# Minibinder design against a Chitinophaga DUF4249 family protein

The target is a DUF4249 family protein from Chitinophaga.

Target sequence: MNMTAFNTHILRLAAILLTAGLFVSCSKDKPAPPGGGGYPKEVTIEYKVTVLTGGLTVGNIDYVNETGGITMDRDKPLPYSKSFKRTVNQYEYATFTFASSKPGSVKAEILVNGQPMETQTFAGSSGSFAGSVKYIFP

Starting binder sequence: MSEDLDIELSDSTDEEVQELAFRLVTFLDVGYETGDDEFLEATLEQTAEKLDELDPEEKRKALREMARLVSENFDDERVEREVYEFVEEQLRK

Backbone model:
């Protein structure tokens, strides 16, 4: 029973437009093989939300902050950007959710040291919508 | 089983209810995927604190939305069970 088509994630509230470029966004070829080198390491994590359609001006973002706790930012102007440094180990993660009270679409990104590691599009056609994006350190 | 939520989230405080329910379910999913028990606990505690800031009627709407989201949109039994247990605990208060 997996799959029931609808049991997939609520996280796909938007029509997610993933193209062949999706896999290129995180590296240029196959995923690095056992990529455990270099941890622990200090990185700069950035959560970024950019409006694509709907003229959205504000949104709500809940995110994992630099201590691993949860910060809830409400009514933040769009485009949104939050950046912080964190020392990470392999398999730790960064994640945030975005919510809008109005229809439209946004691009949501997690960047590490300036490089977009995860990119998703969230959209709602008739009312409020939400989505989330996560990145796990390989 | 179900809630009667065809027009869910267009009611009063629907924005706040929707966000709280969505945050709970999605962060629990991340916590179970990554095995981060401390994050799971923090998610539940902060959600309970936010629920306590709502009027009792709004709290019940939020809990109903949480149950609806997980029953309709998730296929991870651990997340479903955790949400249902959380909802039952909050309703007993």
């Amino acid at each position: 029973m997996n799959m029931t088509a609808f049991n997939t994630h609520i996280l796909r509230l938007a029509a997610i437009l993933l193209t062949a470029g999706l896999f290129v966004s995180c590296s240029k070829d196959k995923p690095a093989p056992p990529g455990g080198g270099g941890y622990p390491k200090e990185v700069t994590i950035e959560y970024k939300v950019t409006v694509l359609t709907g003229g959205l001006t504000v949104g709500n973002i809940d995110y994992v902050n630099e201590t691993g706790g949860i910060t809830m930012d409400r009514d933040k102007p769009l485009p949104y950007s939050k950046s912080f440094k964190r020392t990470v180990n392999q398999y730790e993660y960064a994640t945030f959710t975005f919510a809008s009270s109005k229809p439209g679409s946004v691009k949501a990104e997690i960047l590490v040291n300036g490089q977009p590691m995860e990119t998703q599009t969230f959209a709602g056609s008739s009312g409020s919508f939400a989505g989330s994006v996560k990145y796990i350190f390989p | 089983m179900s809630e009667d939520l065809d027009i869910e989230l267009s009611d009063s405080t629907d924005e706040e209810v929707q966000e709280l329910a969505f945050r709970l379910v999605t962060f629990l999913d991340v916590g179970y995927e990554t095995g981060d028990d401390e994050f799971l606990e923090a998610t539940l505690e902060q959600t309970a604190e936010k629920l306590d800031e709502l009027d009792p009627e709004e709290k019940r709407k939020a809990l109903r939305e949480m149950a609806r989201l997980v029953s309709e949109n998730f296929d991870d039994e651990r997340v479903e069970r955790e949400v249902y247990e959380f909802v039952e605990e909050q309703l007993r208060k």

All structures here are predicted, and every change in binding is a computed judgment of the modelled interface, not a measurement.

## The binder's helices against the target's strands

The first mutant changes binder glutamate 19 to leucine, threonine 34 to valine and alanine 42 to arginine. It is favored by the calculation and becomes the current lead. In helix 1, Leu19 gives up the glutamate's hydrogen bond to target Asn60 and salt bridge to Arg74, packing instead against target Asp62, Arg74 and Ala99. Val34 keeps target Tyr93 and adds Ile136, hydrophobic neighbors that plausibly suit it better than threonine. From helix 2, Arg42 hydrogen-bonds to the backbone of target Gly68, beyond alanine's reach. Any of these could explain the gain.

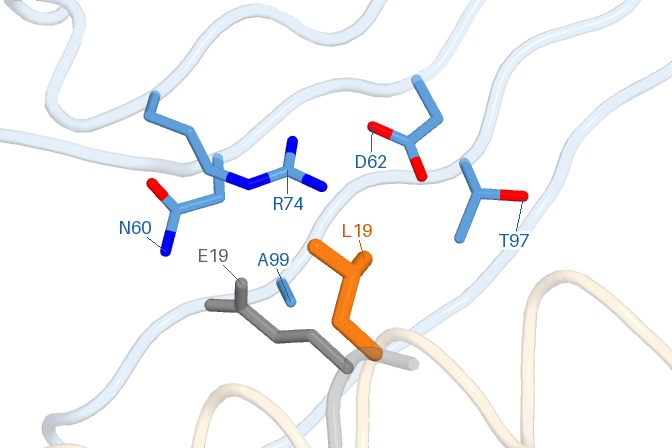
Glutamate 19 to leucine near target Asn60, Asp62, Arg74 and Ala99, with the old side chain gray, the new one orange and target residues blue. The close-ups each come from a single predicted structure, whose polar contacts are dashed; the discussion ignores those that don't recur across predictions.

Changing phenylalanine 22 to leucine and leucine 40 to isoleucine leaves the calculation indifferent, so the current lead stays. Leu22 still rests on target Thr97 and Ala130, losing Gly131, while position 40 has no lasting target contact in either form. The ring at 22 appears dispensable.

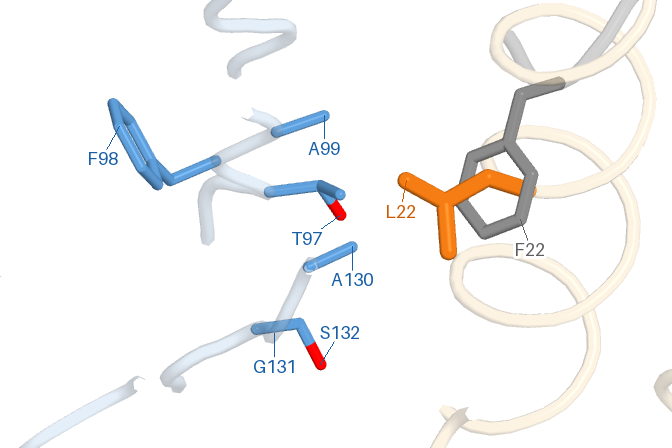
Phenylalanine 22 to leucine beside target Thr97, Ala99, Ala130 and Gly131.

Phenylalanine 27 to asparagine, with arginine 42 to tyrosine, is strongly disfavored by the calculation. Phe27 in helix 1 lies across target Asp62, Ile70 and Thr95, and Arg42 bonds to the Gly68 backbone. The mutant cannot be placed reliably on the target. A small amide is probably a poor replacement for the ring's broad nonpolar surface, though the tyrosine may share the blame.

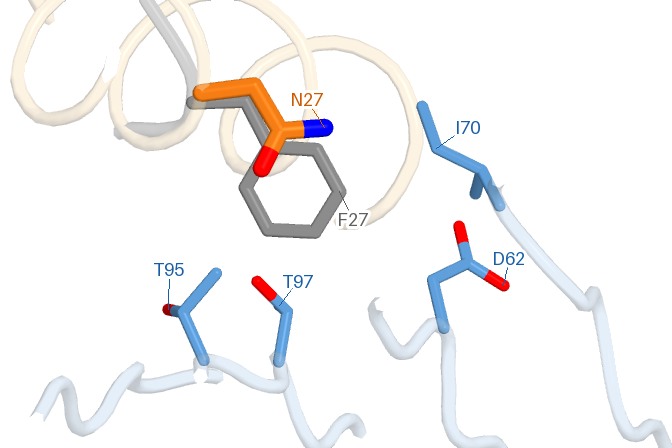
Phenylalanine 27 to asparagine, overlaid on the earlier pose, with target Asp62, Ile70, Thr95 and Thr97.

The calculation strongly favors isoleucine 7 to leucine together with threonine 26 to leucine, and this mutant becomes the current lead. Where Thr26 meets only target Ser132, Leu26 spreads over Thr97, Ala130, Gly131 and Ser132. These small residues plausibly leave room for a larger hydrophobic side chain. Leu7, in the binder's short strand, grazes target Ser128, where the isoleucine makes no lasting contact. The binder also shifts, bringing its Phe22 onto target Ala99, Ser128 and Phe129, so Leu26 cannot take sole credit.

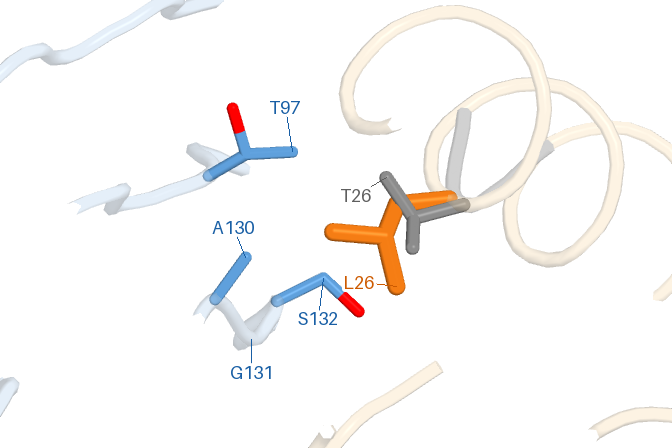
Threonine 26 to leucine by target Thr97, Ala130, Gly131 and Ser132, with the old binder overlaid on the new pose.

## The N-terminal loop and the aromatic side chains

Glutamate 3 to asparagine, paired with phenylalanine 22 to alanine, is favored by the calculation and gives the new current lead. Asn3, in the N-terminal loop, trades a salt bridge with target Arg12 for faint contacts with residues including Gln120, Phe122 and Ser132. Ala22 only brushes target Ala130, giving up the ring's packing. These losses do not explain the gain. The binder may settle better with less bulk at 22, and its Gln46 now hydrogen-bonds to the backbone of target Ile70.

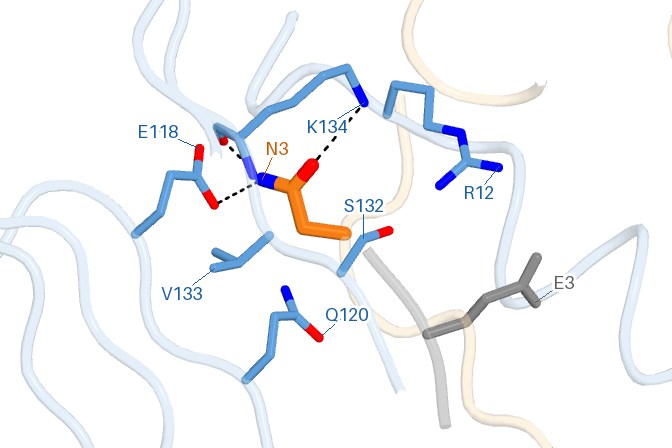
Glutamate 3 to asparagine near target Arg12, Gln120, Ser132 and Val133, with the old binder overlaid on the new pose.

A mutant combining leucine 5 to isoleucine, glutamate 8 to aspartate and phenylalanine 39 to leucine is heavily disfavored by the calculation. Ile5 gains a backbone hydrogen bond with target Ser132, but the shorter Asp8 loses glutamate's bond to the backbone of target Ser125. In helix 2, Leu39 keeps target Ile70 and Tyr93 but misses Val64, and binder Gln46 comes off Ile70. Reduced reach at 8 or 39 is a plausible cause.

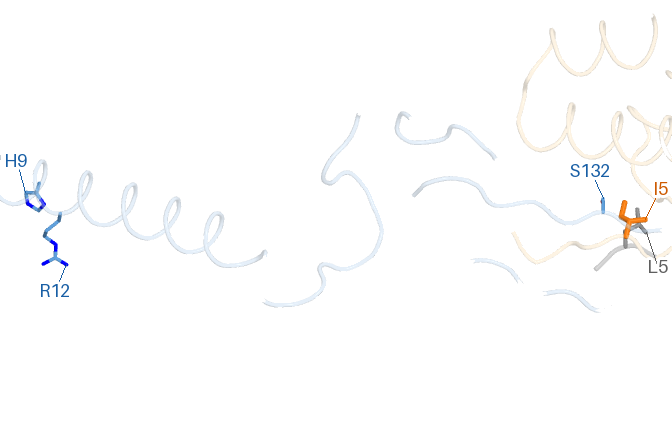
Leucine 5 to isoleucine near target His9, Arg12 and Ser132.

The calculation also strongly disfavors leucine 5 to isoleucine with phenylalanine 27 to methionine and lysine 50 to glutamine. Met27 retains target Asp62 and Thr97 but loses Ile70, Thr95 and Phe96, suggesting that a flexible hydrophobic chain cannot cover this patch as a flat ring does. Ile5 loses leucine's light contacts, while Gln50 rests on target Met72 as the lysine does.

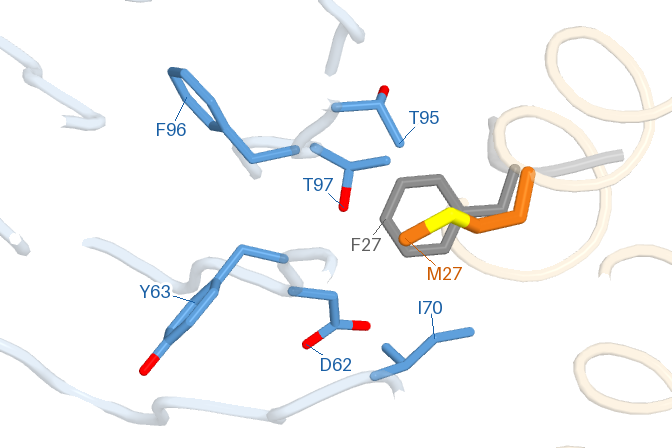
Phenylalanine 27 to methionine over target Asp62, Ile70, Thr95, Phe96 and Thr97.

Aspartate 29 to asparagine plus phenylalanine 39 to leucine is disfavored by the calculation. Removing the charge at 29, in helix 1, breaks a salt bridge with target Arg12, and Leu39 again falls short of target Val64. Either loss could matter.

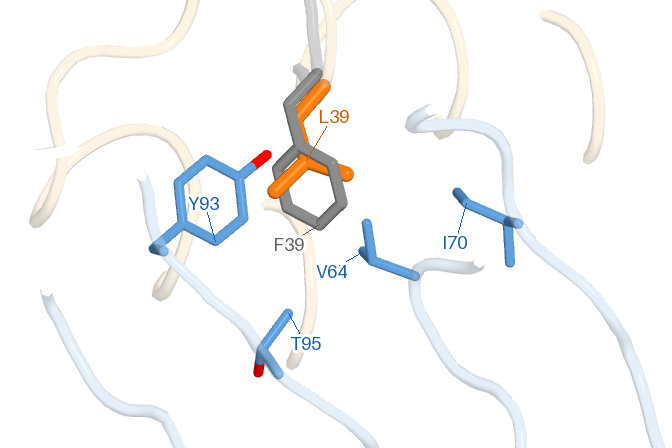
Phenylalanine 39 to leucine among target Val64, Ile70, Tyr93 and Thr95.

With aspartate 4 to glutamine, phenylalanine 39 to leucine and lysine 50 to glutamine, the mutant is disfavored by the calculation. Gln4 packs on target Gln120 and Phe122, which aspartate only skims, and Gln50 keeps target Met72. Helix 2 loosens, however: Leu39 loses target Val64, and binder Arg42 and Gln46 each lose a contact with Ile70.

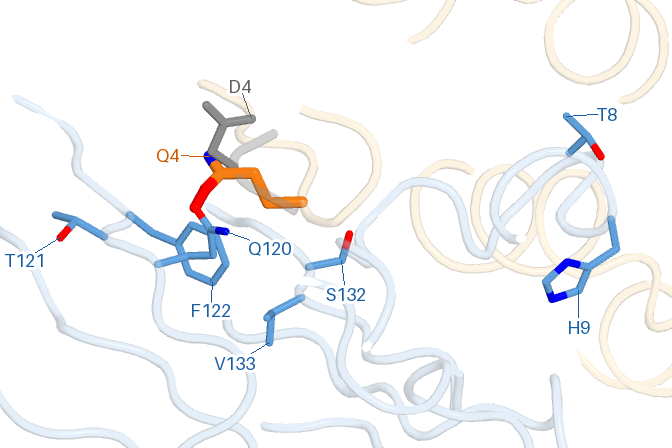
Aspartate 4 to glutamine beside target Gln120, Phe122 and Ser132.

Aspartate 4 to glutamine and phenylalanine 39 to leucine, with Lys50 retained, are likewise disfavored by the calculation. Gln4 makes the same added contacts, and Leu39 again lacks target Val64. The previous setback therefore does not require the substitution at 50. Leu39 is the recurring suspect, although it is never tested alone.

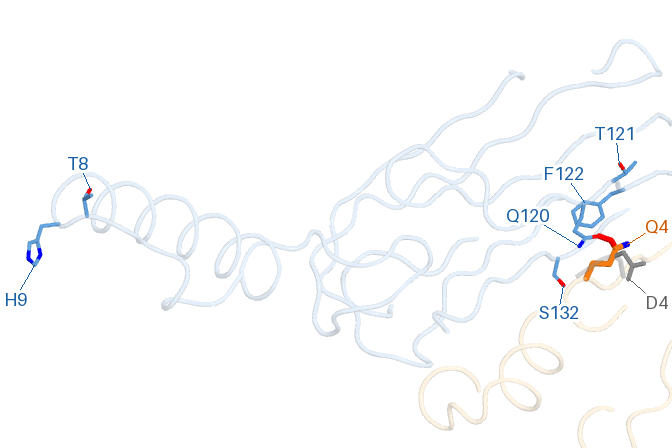
Aspartate 4 to glutamine near target His9, Gln120 and Phe122.

## The loops and polar edges of the interface

Leucine 5 to isoleucine with arginine 42 to asparagine makes little difference to the calculation, and the current lead stays. Ile5, like leucine, lightly touches target Ala130 through Ser132, which suggests it is not the main cause of the earlier large drops. Asn42 loses the bond to target Gly68 and the packing on Gly69, and only grazes Ile70. The arginine's contacts thus appear optional.

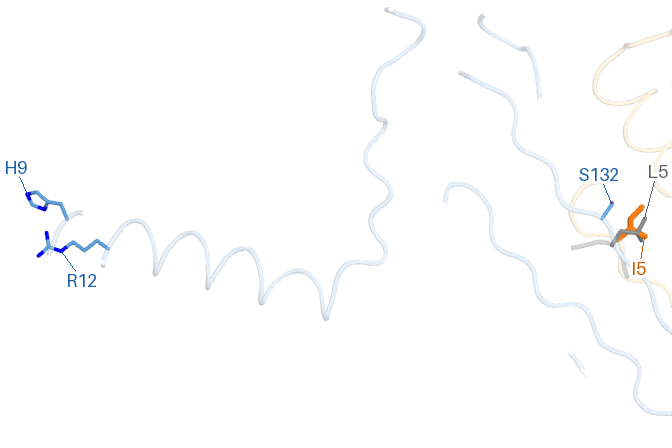
Leucine 5 to isoleucine alongside target His9, Arg12 and Ser132.

The calculation is similarly neutral toward leucine 9 to arginine with aspartate 75 to serine. Leu9, just past the binder's strand, shares a backbone hydrogen bond with target Ser128 and packs on Ser128 and Phe129; Arg9 merely brushes Ser128. Binder position 75 stays off the interface. A new backbone bond from binder Asn3 to target Ser132 may offset the loss.

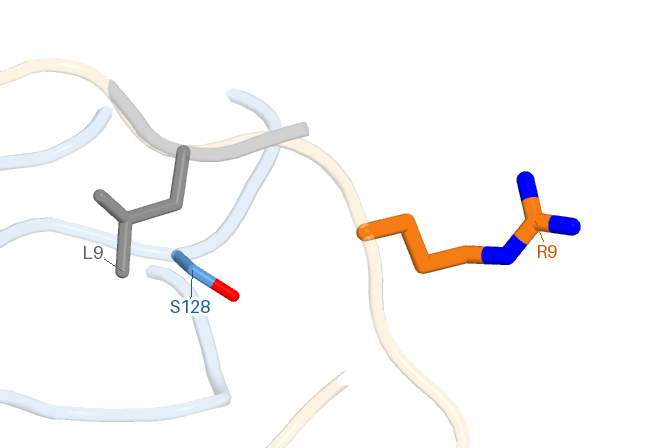
Leucine 9 to arginine next to target Ser128, with the old binder overlaid on the new pose.

Changing leucine 5 to histidine and alanine 22 to isoleucine is disfavored by the calculation. His5 keeps most of leucine's faint contacts, and Ile22 packs more fully than alanine on target Ala130. Yet the binder shifts, its Glu15 leaving target Ser101 and its Gln18 losing a hydrogen bond to Ser128. The branched side chain at 22 may prop helix 1 away, though the histidine could contribute.

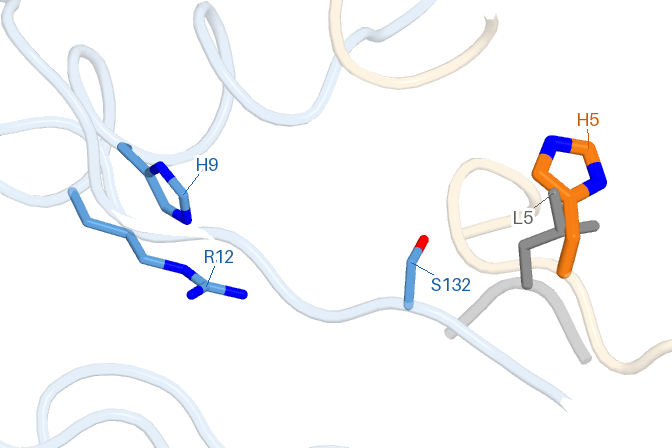
Leucine 5 to histidine near target His9, Arg12 and Ser132.

The calculation disfavors serine 2 to glutamate, glutamate 15 to serine and aspartate 36 to valine in combination. Glu2 loses serine's hydrogen bond to the backbone of target Thr8. Ser15 escapes a like-charge approach to target Asp75 but no longer reaches Ser101. Val36, in the loop between helices 1 and 2, still packs on target Tyr93 but cannot hydrogen-bond to it as aspartate does. The lost contacts presumably outweigh the relieved repulsion.

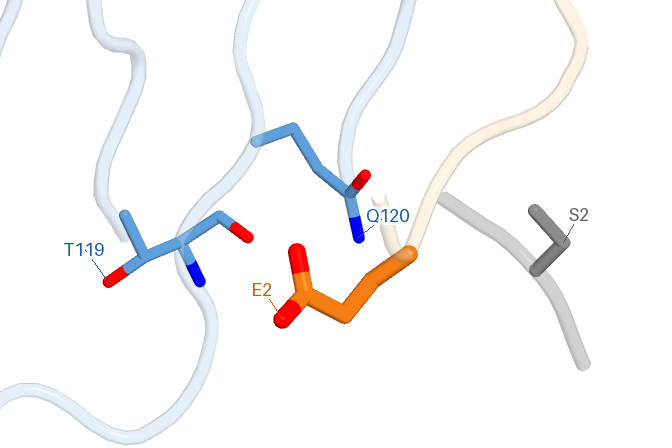
Serine 2 to glutamate with target Thr119 and Gln120, the old binder overlaid on the new pose.

Glutamate 15 to aspartate with glutamate 33 to lysine is neither favored nor disfavored by the calculation, and is not carried forward. Asp15 keeps only a trace of contact with target Ser101. Lys33, in helix 1, forfeits salt bridges to target Arg12 and Lys134 and sets its positive charge beside Lys134. That a charge reversal passes suggests these bridges contribute little.

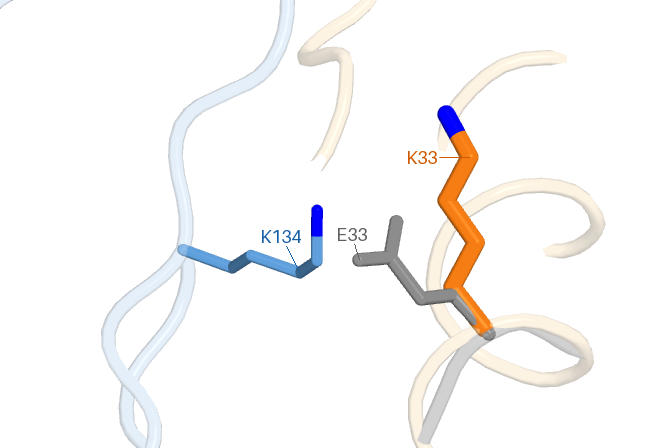
Glutamate 33 to lysine beside target Lys134, with the old binder overlaid on the new pose.

Together, leucine 9 to tyrosine, aspartate 29 to tryptophan and glutamine 46 to methionine are sharply disfavored by the calculation. Neither new ring finds a lasting contact, so position 9 loses target Ser128 and Phe129, and position 29 loses its salt bridge to Arg12. Met46 still packs on target Ile70 and Met72 but lacks the amide that bonds to the Ile70 backbone. The damage cannot be assigned to one substitution.

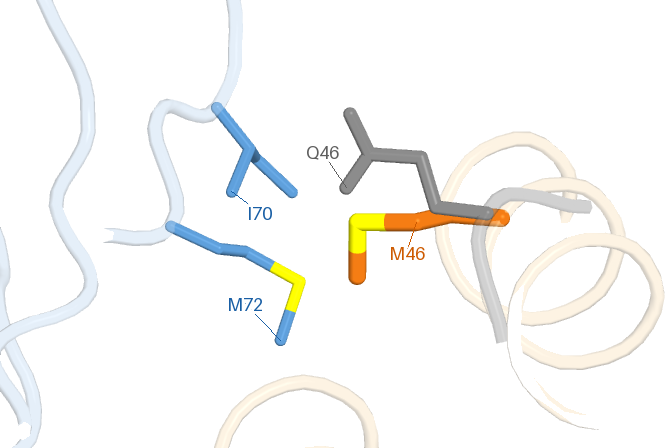
Glutamine 46 to methionine against target Ile70 and Met72.

## Helix 1 and its flanking contacts

Serine 2 to methionine, phenylalanine 27 to alanine and arginine 42 to tyrosine give a mutant strongly disfavored by the calculation. No dependable bound structure emerges. The substitutions remove the serine that bonds to target Thr8, the ring spanning Asp62, Ile70 and Thr95 through Thr97, and the arginine at Gly68. Losing Phe27 is the likeliest cause, but Tyr42 is present in both mutants that fail to dock and may itself fit badly.

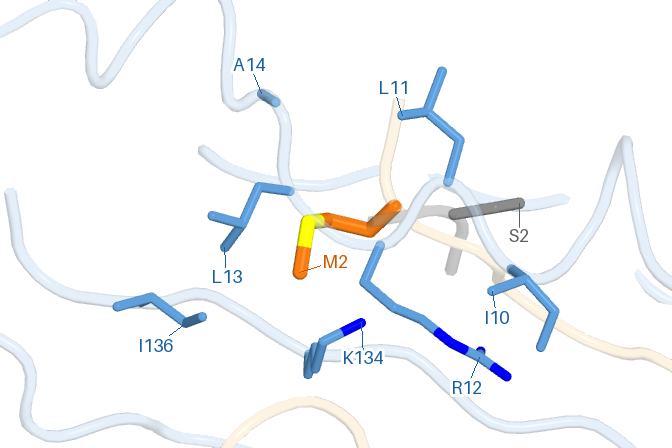
Serine 2 to methionine, overlaid on the earlier pose, near target Ile10, Leu11, Arg12 and Leu13.

The calculation shows no real preference when leucine 5 goes to phenylalanine, glutamine 18 to tyrosine and serine 71 to glycine, so the current lead stands. Phe5 gains a backbone hydrogen bond with target Ser132. Tyr18 replaces a hydrogen bond to target Ser128 with packing, apparently an even trade. Position 71, in helix 3, stays clear of the target.

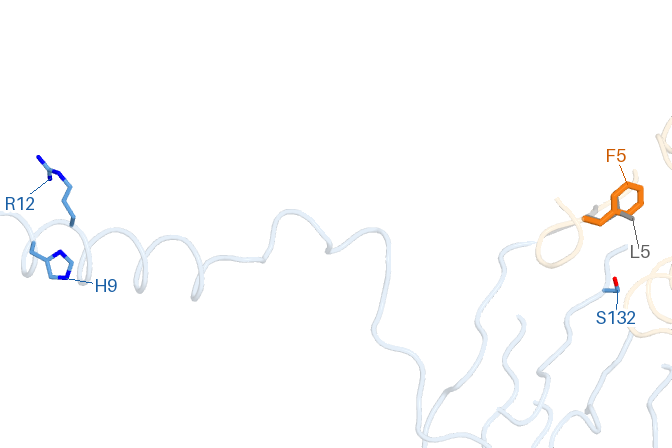
Leucine 5 to phenylalanine near target His9, Arg12 and Ser132.

Leucine 9 to serine, leucine 26 to glycine and glutamine 46 to lysine leave the calculation about unchanged and are not adopted. Ser9 loses target Ser128 and Phe129, Lys46 loses Ile70 and Met72, and Gly26 keeps only a slight touch on Ser132 from leucine's broad patch. The contacts do not explain this tolerance. The binder takes a different pose, so the result says little about Leu26 in the current lead's arrangement.

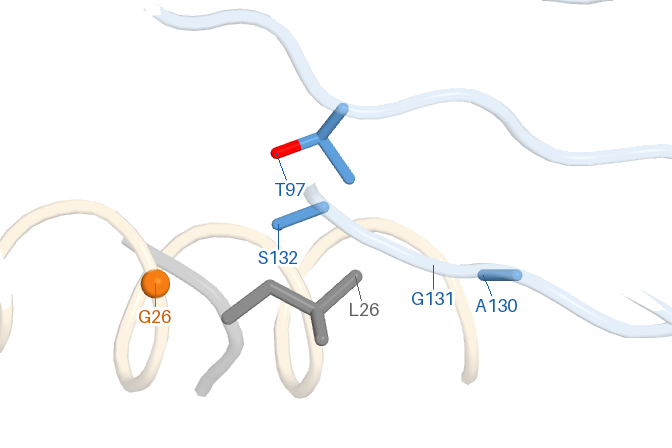
Leucine 26 to glycine over target Thr97, Ala130, Gly131 and Ser132.

## The resulting design and its interface

The best design overall carries Asn3, Leu7, Leu19, Ala22, Leu26, Val34 and Arg42. The calculation strongly favors it over the starting binder and models its interface with confidence.

Final binder sequence: MSNDLDLELSDSTDEEVQLLAARLVLFLDVGYEVGDDEFLERTLEQTAEKLDELDPEEKRKALREMARLVSENFDDERVEREVYEFVEEQLRK

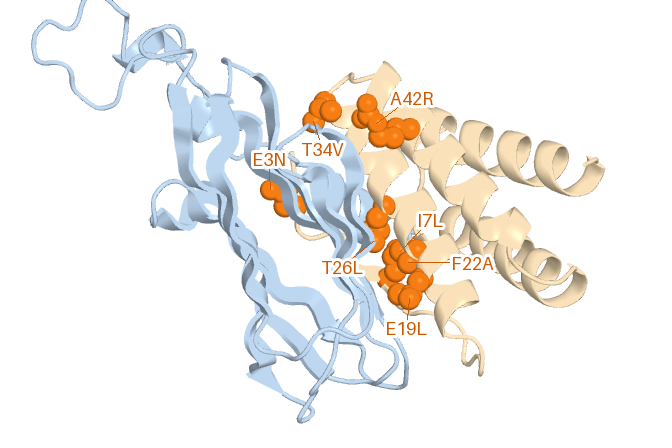
The whole final complex, with the target pale blue, the binder pale orange and side chains that differ from the start as orange spheres.

The predictions favor a binder that lays hydrophobic side chains across the target's strands, with two phenylalanines as the apparent anchors. Binder Phe27 covers target Asp62, Ile70 and Thr95 through Thr97, while Phe39 spans Val64, Ile70 and Tyr93. Every mutant replacing either ring is disfavored, always alongside other substitutions.

Around them, the predictions favor Leu19 against target Asn60 and Arg74, Val34 against Tyr93 and Ile136, and Leu26 over Thr97 and Ala130 through Ser132, with a small alanine at 22. Leu26 arrives with the largest gain but is dispensable in another pose. The binder's strand and adjoining loop lie along the target's edge, with Leu7 and Leu9 making backbone hydrogen bonds to target Ala130 and Ser128.

On weaker evidence, it is worth keeping binder Glu8 for the target Ser125 backbone, Asp29 for Arg12 and Asp36 for Tyr93. Binder positions 5, 9, 18, 33 and 42 each accept some change at little predicted cost. The choices to avoid are smaller or nonaromatic residues at 27 and 39 and, more tentatively, tyrosine at 42, isoleucine at 22 and bulky rings at 9 and 29.